Scientist: The target is an NlpE C-terminal OB domain-containing protein: MKKIVTLLLFIAFVSCKTDQGKPFTGGFVYYADAAVFQVGNAIHGVVLNDKVTEIANQAKAFQKEPTDMVQVEVLGELIPKGANEEGWPYKLKINKVISVTALAQNKNDVIKLGK

The starting nanobody is: EVQLVESGGGLVQPGGSLRLSCAASGRISRILAMAWYRQAPGKGRELVAGIFFLGATNYADSVKGRFTISRDNAKNTLYLQMNSLRPEDTAVYYCVAATNFRYFFFPFDPDAYDYWGQGTLVTVSS

Folding the sequences together gives this model.
């Protein structure tokens, strides 16, 4: 009884967050009809949907090159990729876009060799 | 054009360690990712470990906790420290590099990497 009442109360106040998934903050890029999301050392694919288009449009303000990553804050959920899909093992399904900003390390670098 | 030269392979007993090196030269300013692939006899090429976008790393499940990928930017060199080696780690190990963003979306497709070293043989055997 007590746990059910507490759950119902949370659903009333946090329902939009629960329905829209967990928060993710990280680097995002959309290029050549594919998108990836990086959180720390983890890289995920991204389910292509209208939220991806929304981010890609906002990202243009921060990109010098089409492949420049931007920082995003979203609500979503990780799901396994399809069995016949190529790519990273998990995909982020984005349900809500909270913010799109310049990436803190604003460089076009993935691996630097030399000085 | 990029040239990749691997070294450090050899014969080692199970439980032993090896450190592979990959010296990069040529037009290295456009390398976007580097990785180690391996090919065991009679098998396909598989990604072992990579250093990717913004320094992200990835390891095959079979090597997690035993192998460590690293780099020395001053020497243009990629390393693979291999500890607790097992007979199933026996393979030719290839240093690979990507100069385009295909690897970013298809990291486990060998065709995503446009430069390959000649390979270095690692044999784990009693």
């Amino acid at each position: 009884m007590k746990k059910i009442v507490t759950l119902l109360l949370f659903i009333a106040f946090v329902s939009c967050k629960t329905d829209q998934g967990k928060p993710f903050t990280g680097g995002f890029v959309y290029y050549a009809d594919a998108a990836v999301f990086q959180v720390g050392n983890a890289i995920h694919g991204v389910v292509l949907n209208d939220k991806v288009t929304e981010i890609a449009n906002q990202a243009k303000a921060f990109q010098k090159e089409p492949t420049d990553m931007v920082q995003v804050e979203v609500l979503g959920e990780l799901i396994p990729k399809g069995a016949n899909e190529e790519g990273w093992p998990y995909k982020l399904k984005i349900n809500k876009v909270i913010s799109v900003t310049a990436l803190a390390q604003n460089k076009n670098d993935v691996i630097k060799l030399g000085k | 054009e990029v040239q990749l030269v691997e070294s450090g392979g050899g014969l080692v007993q199970p439980g032993g360690s090896l450190r592979l090196s990959c010296a990069a030269s040529g037009r290295i300013s456009r390398i976007l990712a580097m990785a180690w692939y391996r090919q065991a006899p009679g098998k396909g090429r598989e990604l072992v470990a990579g250093i990717f976008f913004l320094g992200a790393t990835n390891y095959a499940d079979s090597v997690k906790g035993r192998f460590t990928i690293s780099r020395d930017n001053a020497k243009n060199t990629l390393y693979l420290q291999m500890n607790s080696l097992r007979p199933e780690d026996t393979a030719v190990y290839y240093c690979v590099a990507a100069t385009n963003f295909r690897y970013f979306f298809f990291p486990f497709d060998p065709d995503a990497y446009d430069y390959w070293g000649q390979g270095t043989l690692v044999t784990v055997s009693s």

Colleague: Every structure and effect here comes from comparing computed models, not from measurement.

Scientist: Numbering each chain sequentially, what is the expected effect of the binder swaps L32→V and L54→N?

Colleague: Binding is predicted to stay about the same, so the start remains our reference. In CDR1, residue 32 only grazes the target either way. In CDR2, leucine 54 rests against target Q38, M69 and L103, while asparagine makes only glancing contacts, at little apparent cost.

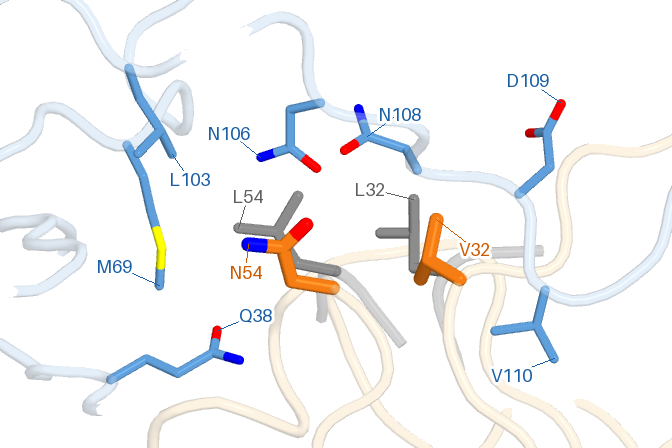
L54→N and L32→V near target Q38, M69, L103 and V110, with old side chains gray, new ones orange and target residues blue. Here and below, any dashes link polar atoms that lie close in one sampled model; the text goes by what most predictions agree on, which may be fewer bonds.

Scientist: Can a mutant with L54→V and Y103→D out-bind the reference?

Colleague: No, it ties in the prediction. The shorter valine only brushes target Q38, L103 and D109, and binder F104 loses target V29. Binder position 103, in CDR3, has no stable contact as either residue, which may be why it tolerates a charge.

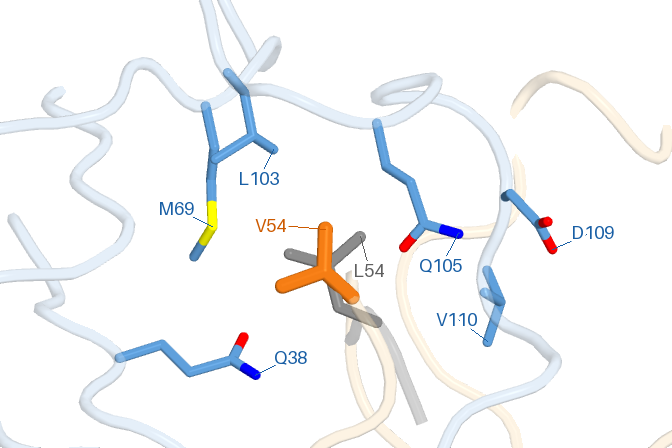
L54→V near target Q38, M69, L103 and D109.

Scientist: Good or bad for binding: F105→N?

Colleague: Very good, as modelled, and this mutant becomes the reference. The CDR3 phenylalanine lies against target A34, A35 and V36, whereas asparagine keeps only A34. Binder F101 loses target T67, but CDR2 gains: F53 reaches target I43, L54 reaches target N108, and the T57 backbone hydrogen-bonds to target N41. Perhaps the bulky ring keeps the rest of the binder from settling.

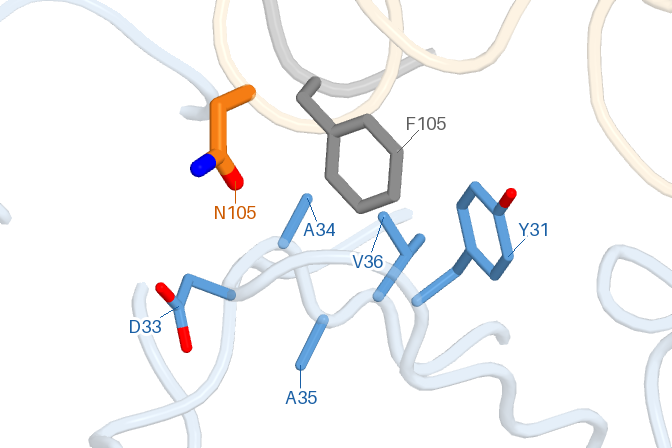
F105→N near target A34, A35 and V36.

Scientist: Should I31→Y go into affinity maturation?

Colleague: No, it is predicted to undermine binding severely. This CDR1 isoleucine sits against target I111 and L113 and shares a backbone hydrogen bond with I111. Tyrosine may be too large for that strand pairing, but the mutant cannot be placed reliably, so its contacts are unknown.

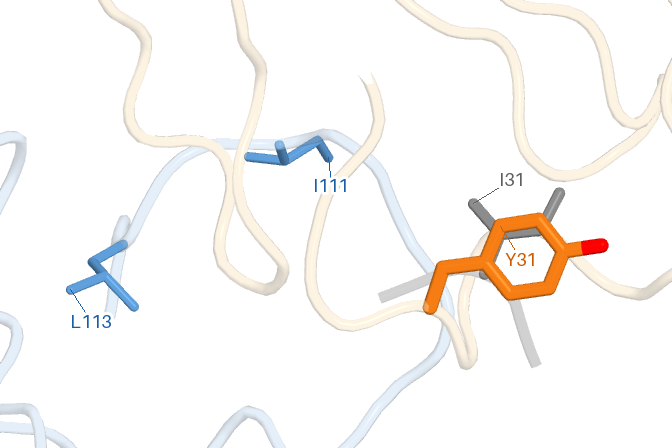
I31→Y near target I111 and L113.

Scientist: What should I expect from F53→S with P107→F?

Colleague: Much weaker predicted binding. In CDR2, F53 covers the hydrophobic target residues V36, I43 and M69. Serine keeps only M69 of these, though it retains the backbone bond to target Q38 and adds a hydrogen bond to the target N108 backbone. In CDR3, residue 107 keeps target W88 but loses G87. Lost hydrophobic cover is a plausible cause, though either swap could be responsible.

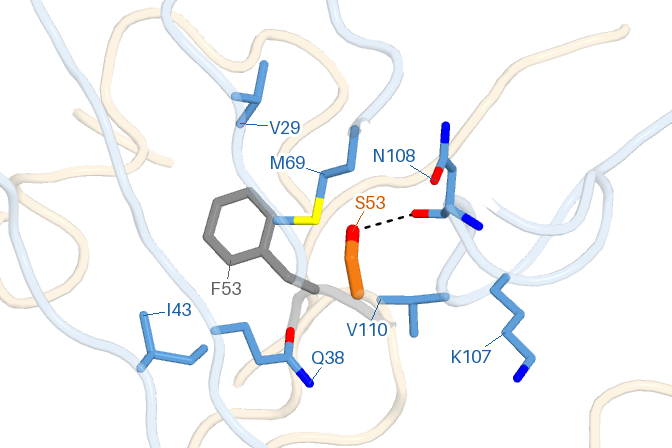
F53→S near target Q38, I43, M69 and N108.

Scientist: Can F101→W with F108→L beat the reference?

Colleague: No, its computed binding falls short. Both are in CDR3. Tryptophan touches target Y31 and A32 just as F101 does, but leucine gives up the hold F108 has on target G87 and W88. Binder I31 also loses target I111. I suspect the missing ring at 108, although neither swap is tested alone.

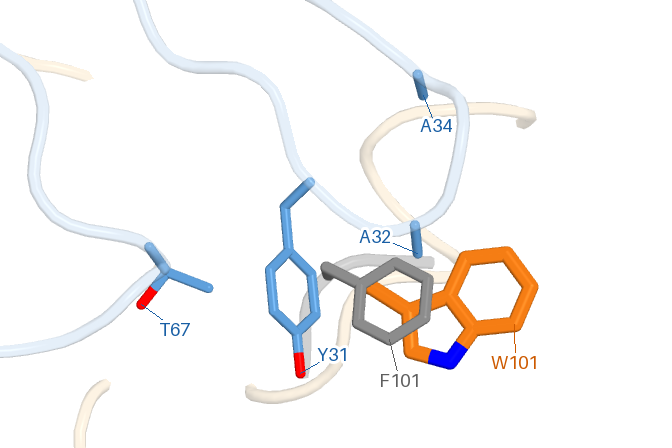
F101→W near target Y31 and A32.

Scientist: Is F104→L with F106→N good or bad?

Colleague: Bad for predicted binding. In CDR3, F104 spans target V29, A34, V36 and T67, and the smaller leucine loses V29 and T67. F106 leans on target E86, whereas asparagine also hydrogen-bonds to it and reaches G87. That polar match looks sensible, yet the pair loses ground.

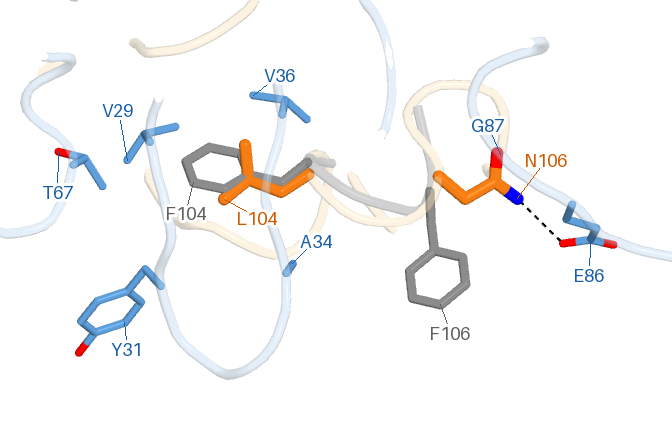
F104→L and F106→N near target V29, V36, T67 and E86.

Scientist: Is L54→Y worth carrying forward?

Colleague: No, modelled binding drops sharply. Tyrosine hydrogen-bonds to the backbone of target M69 but loses leucine's contacts with target Q38 and N108. The backbone bonds from binder F53 and T57 vanish, as does the salt bridge from binder R30 to target D68. Since smaller residues are tolerated here in the starting design, bulk is the likely problem.

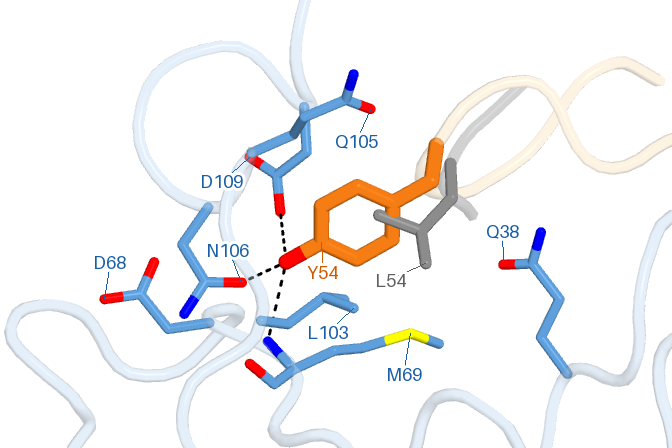
L54→Y near target Q38, D68, M69 and L103.

Scientist: What effect is expected from I31→T and N105→D?

Colleague: Essentially none on predicted binding, so the reference stays. Threonine only skims target I111 and L113 and loses isoleucine's backbone bond, while binder R71 picks up target I111, perhaps compensating. Aspartate touches target A34 as asparagine does, consistent with a small polar residue suiting position 105.

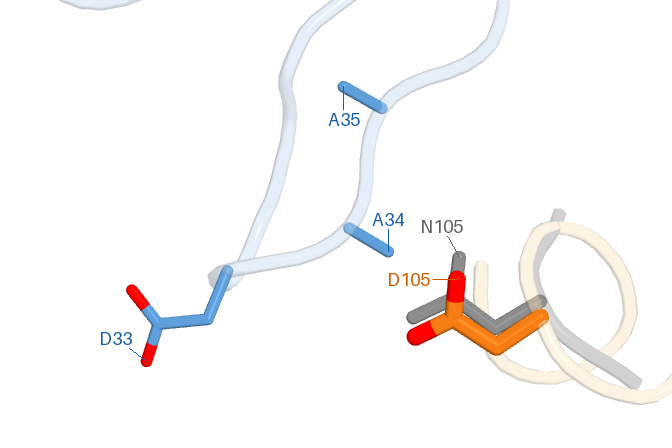
N105→D near target D33, A34 and A35.

Scientist: Can the F53→R mutant out-bind the reference?

Colleague: No, it is predicted to fall short. Arginine hydrogen-bonds to the backbone of target T67 but abandons target V36, I43 and M69. The binder shifts, and its CDR1 loses bonds to target T67, D68 and I111. A charged side chain seems a poor substitute for a ring on this greasy patch.

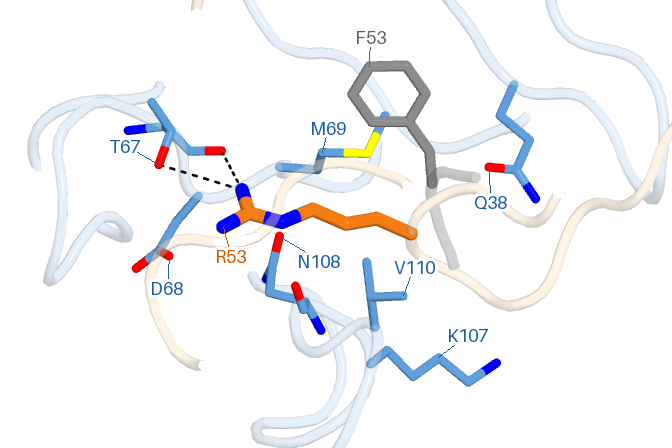
F53→R near target Q38, T67, D68 and M69.

Scientist: Good or bad: F104→L by itself?

Colleague: Bad, according to the prediction. Leucine again keeps target A34, V36 and the backbone bond to W88 while losing V29 and T67, and binder F101 slips off target A32. This swap could therefore account for the earlier setback alongside F106→N.

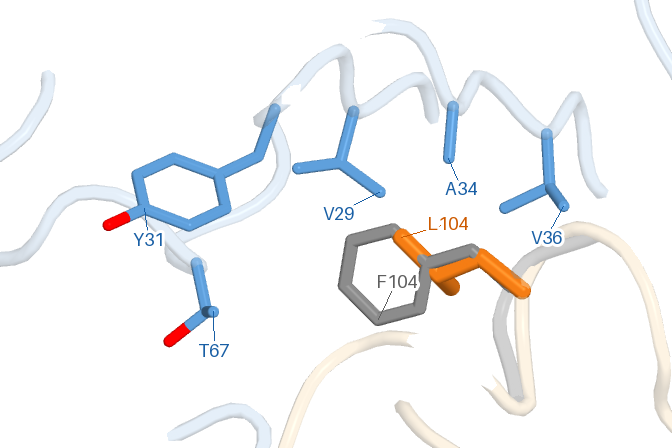
F104→L near target V29, A34, V36 and T67.

Scientist: Should F52→S and F104→Y go into maturation?

Colleague: No, they are expected to weaken binding greatly. In CDR2, F52 lies against target I43 and W88, and serine trades both for a hydrogen bond to target Q38. Tyrosine 104 keeps target V29 and V36 but exchanges A34 and T67 for M69. The binder shifts and loses CDR1 bonds, and I cannot divide the blame.

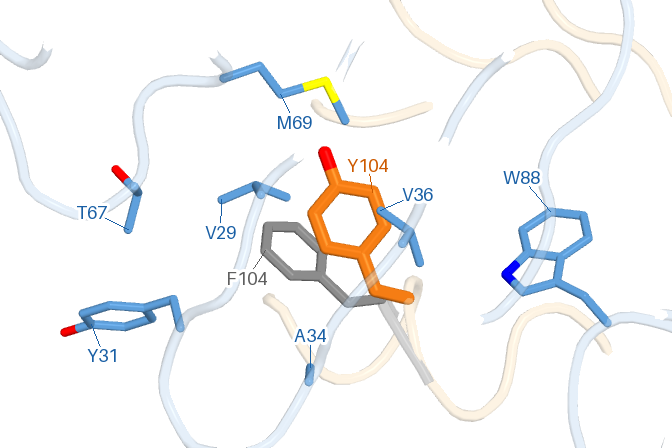
F104→Y near target V29, V36, M69 and W88.

Scientist: What is the likely effect of R27→V with F52→I?

Colleague: A large loss in computed binding. Binder residue 27, in CDR1, makes no lasting contact either way. Isoleucine 52 keeps target I43 but misses W88, and binder R30 and I31 again lose their bonds. Both mutants lacking F52 fare badly, suggesting that its ring matters against the tryptophan, though each carries another swap.

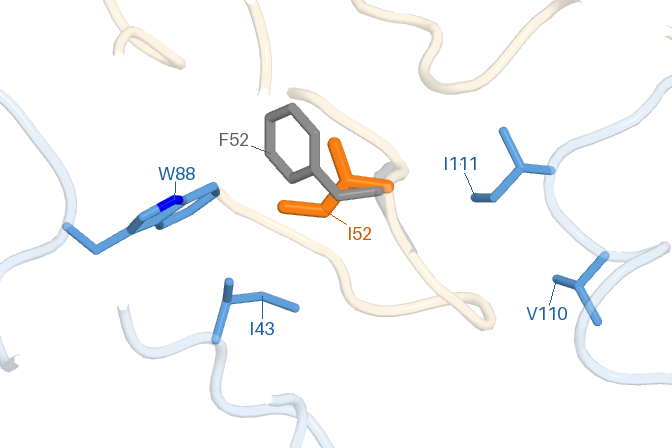
F52→I near target I43 and W88.

Scientist: Can L32→V with F106→N outdo the reference?

Colleague: No, it falls far short in the model. Residue 32 still only grazes the target, and asparagine 106 adds hydrogen bonds to target E86 and the G87 backbone. Elsewhere, binder R30 loses its salt bridge to target D68, and CDR2 loses some contact with target N41 and N108. The contacts at the swapped positions don't explain so large a drop.

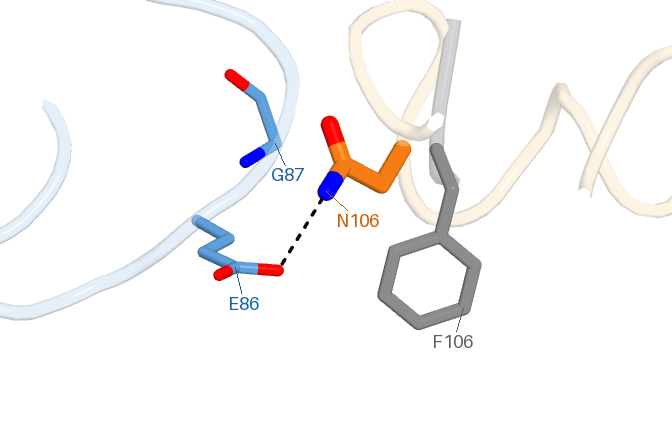
F106→N near target E86 and G87.

Scientist: Good or bad for binding: F104→P with F106→N?

Colleague: Good, as predicted, and this is the new reference. Proline leaves the phenylalanine's contacts for target Y31 while keeping the backbone bond to target W88. Binder F101 trades its packing against target Y31 and A32 for a backbone hydrogen bond to Y31, and asparagine 106 again bonds to target E86. Proline restricts the backbone, so it may favor a loop shape that fits here.

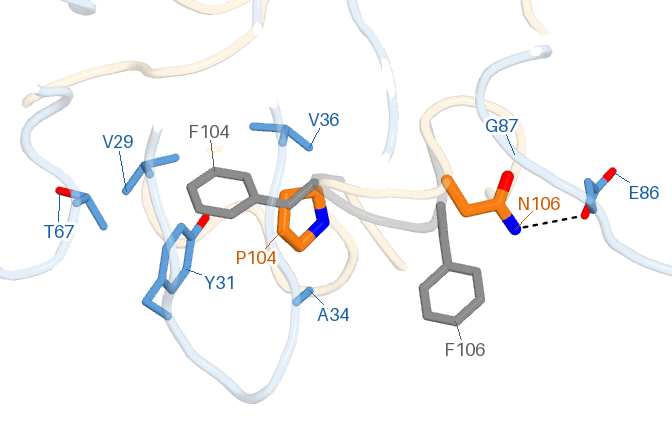
F104→P and F106→N near target Y31, A34, E86 and G87.

Scientist: Should I51→F and D111→R be carried forward?

Colleague: Yes, they boost predicted binding, and both join the reference. In CDR2, residue 51 touches target V110 before and after, while binder residue 111, in CDR3, has no stable contact in either form. The larger ring might cover the valine better, or the charge reversal might act at a distance, but the contacts don't settle it.

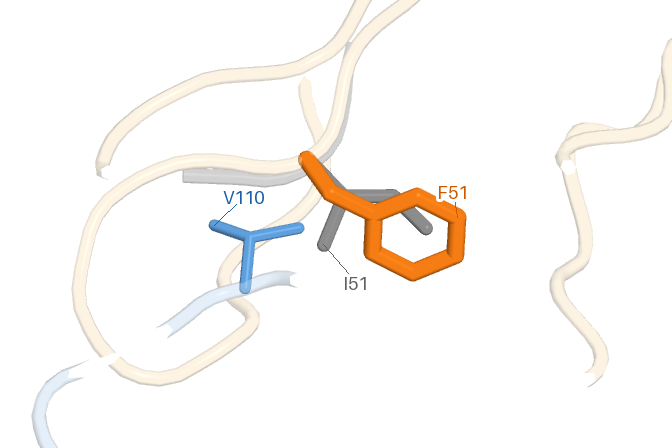
I51→F near target V110.

Scientist: What is the expected effect of reverting with P104→F?

Colleague: It is expected to diminish binding, so proline stays. Phenylalanine regains target V29 and T67 but gives up proline's contacts with Y31 and A32. Backbone hydrogen bonds from binder N100 and F101 to target Y31 disappear, along with one from binder N105 to target W88. This isolates a benefit of proline, probably through loop shape, which leucine would not supply either.

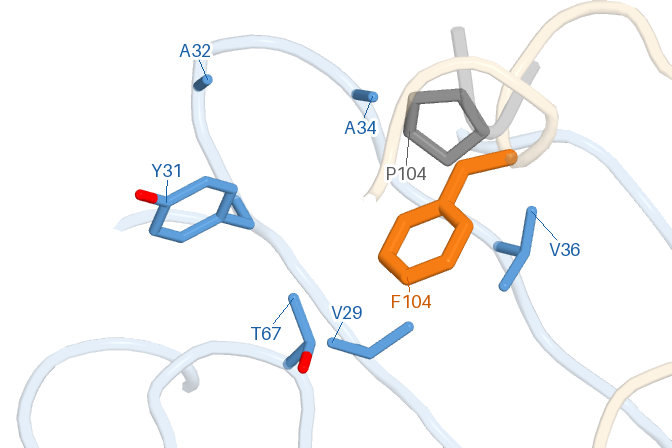
P104→F near target V29, Y31, A32 and T67.

Scientist: Which design ranks highest overall?

Colleague: The one carrying I51→F, F104→P, F105→N, F106→N and D111→R. Its modelled interface is confident, and it is predicted to bind far better than the start.

Its sequence is: EVQLVESGGGLVQPGGSLRLSCAASGRISRILAMAWYRQAPGKGRELVAGFFFLGATNYADSVKGRFTISRDNAKNTLYLQMNSLRPEDTAVYYCVAATNFRYPNNPFDPRAYDYWGQGTLVTVSS

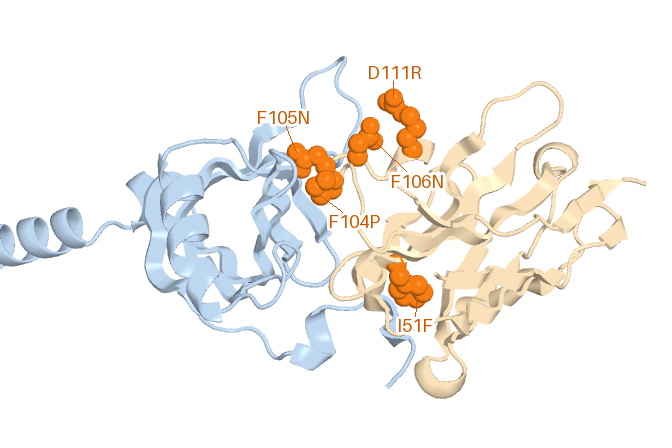
The final complex, with the target pale blue, the binder pale orange and side chains that differ from the start as orange spheres.

Scientist: So what does this target want from a binder?

Colleague: The predictions favor aromatic rings in CDR2, with F52 against target I43 and W88, and F53 over target V36, I43 and M69. In CDR1, they favor a compact residue such as I31 pairing with the target strand at I111, beside binder R30 and its salt bridge to target D68.

In CDR3, they favor proline at 104 and a small polar residue at 105, with the loop's backbone bonding to target Y31 and W88. Binder F108 seems worth keeping. Binder N106 suits target E86 chemically, but like binder F51 and R111, it has no benefit shown in isolation.

They argue against tyrosine at binder positions 31 or 54, leucine at 104, phenylalanine at 105, and removing the rings at 52 or 53. Hydrophobic cover appears to pay in CDR2, while the middle of CDR3 seems to gain more from backbone fit than from bulk.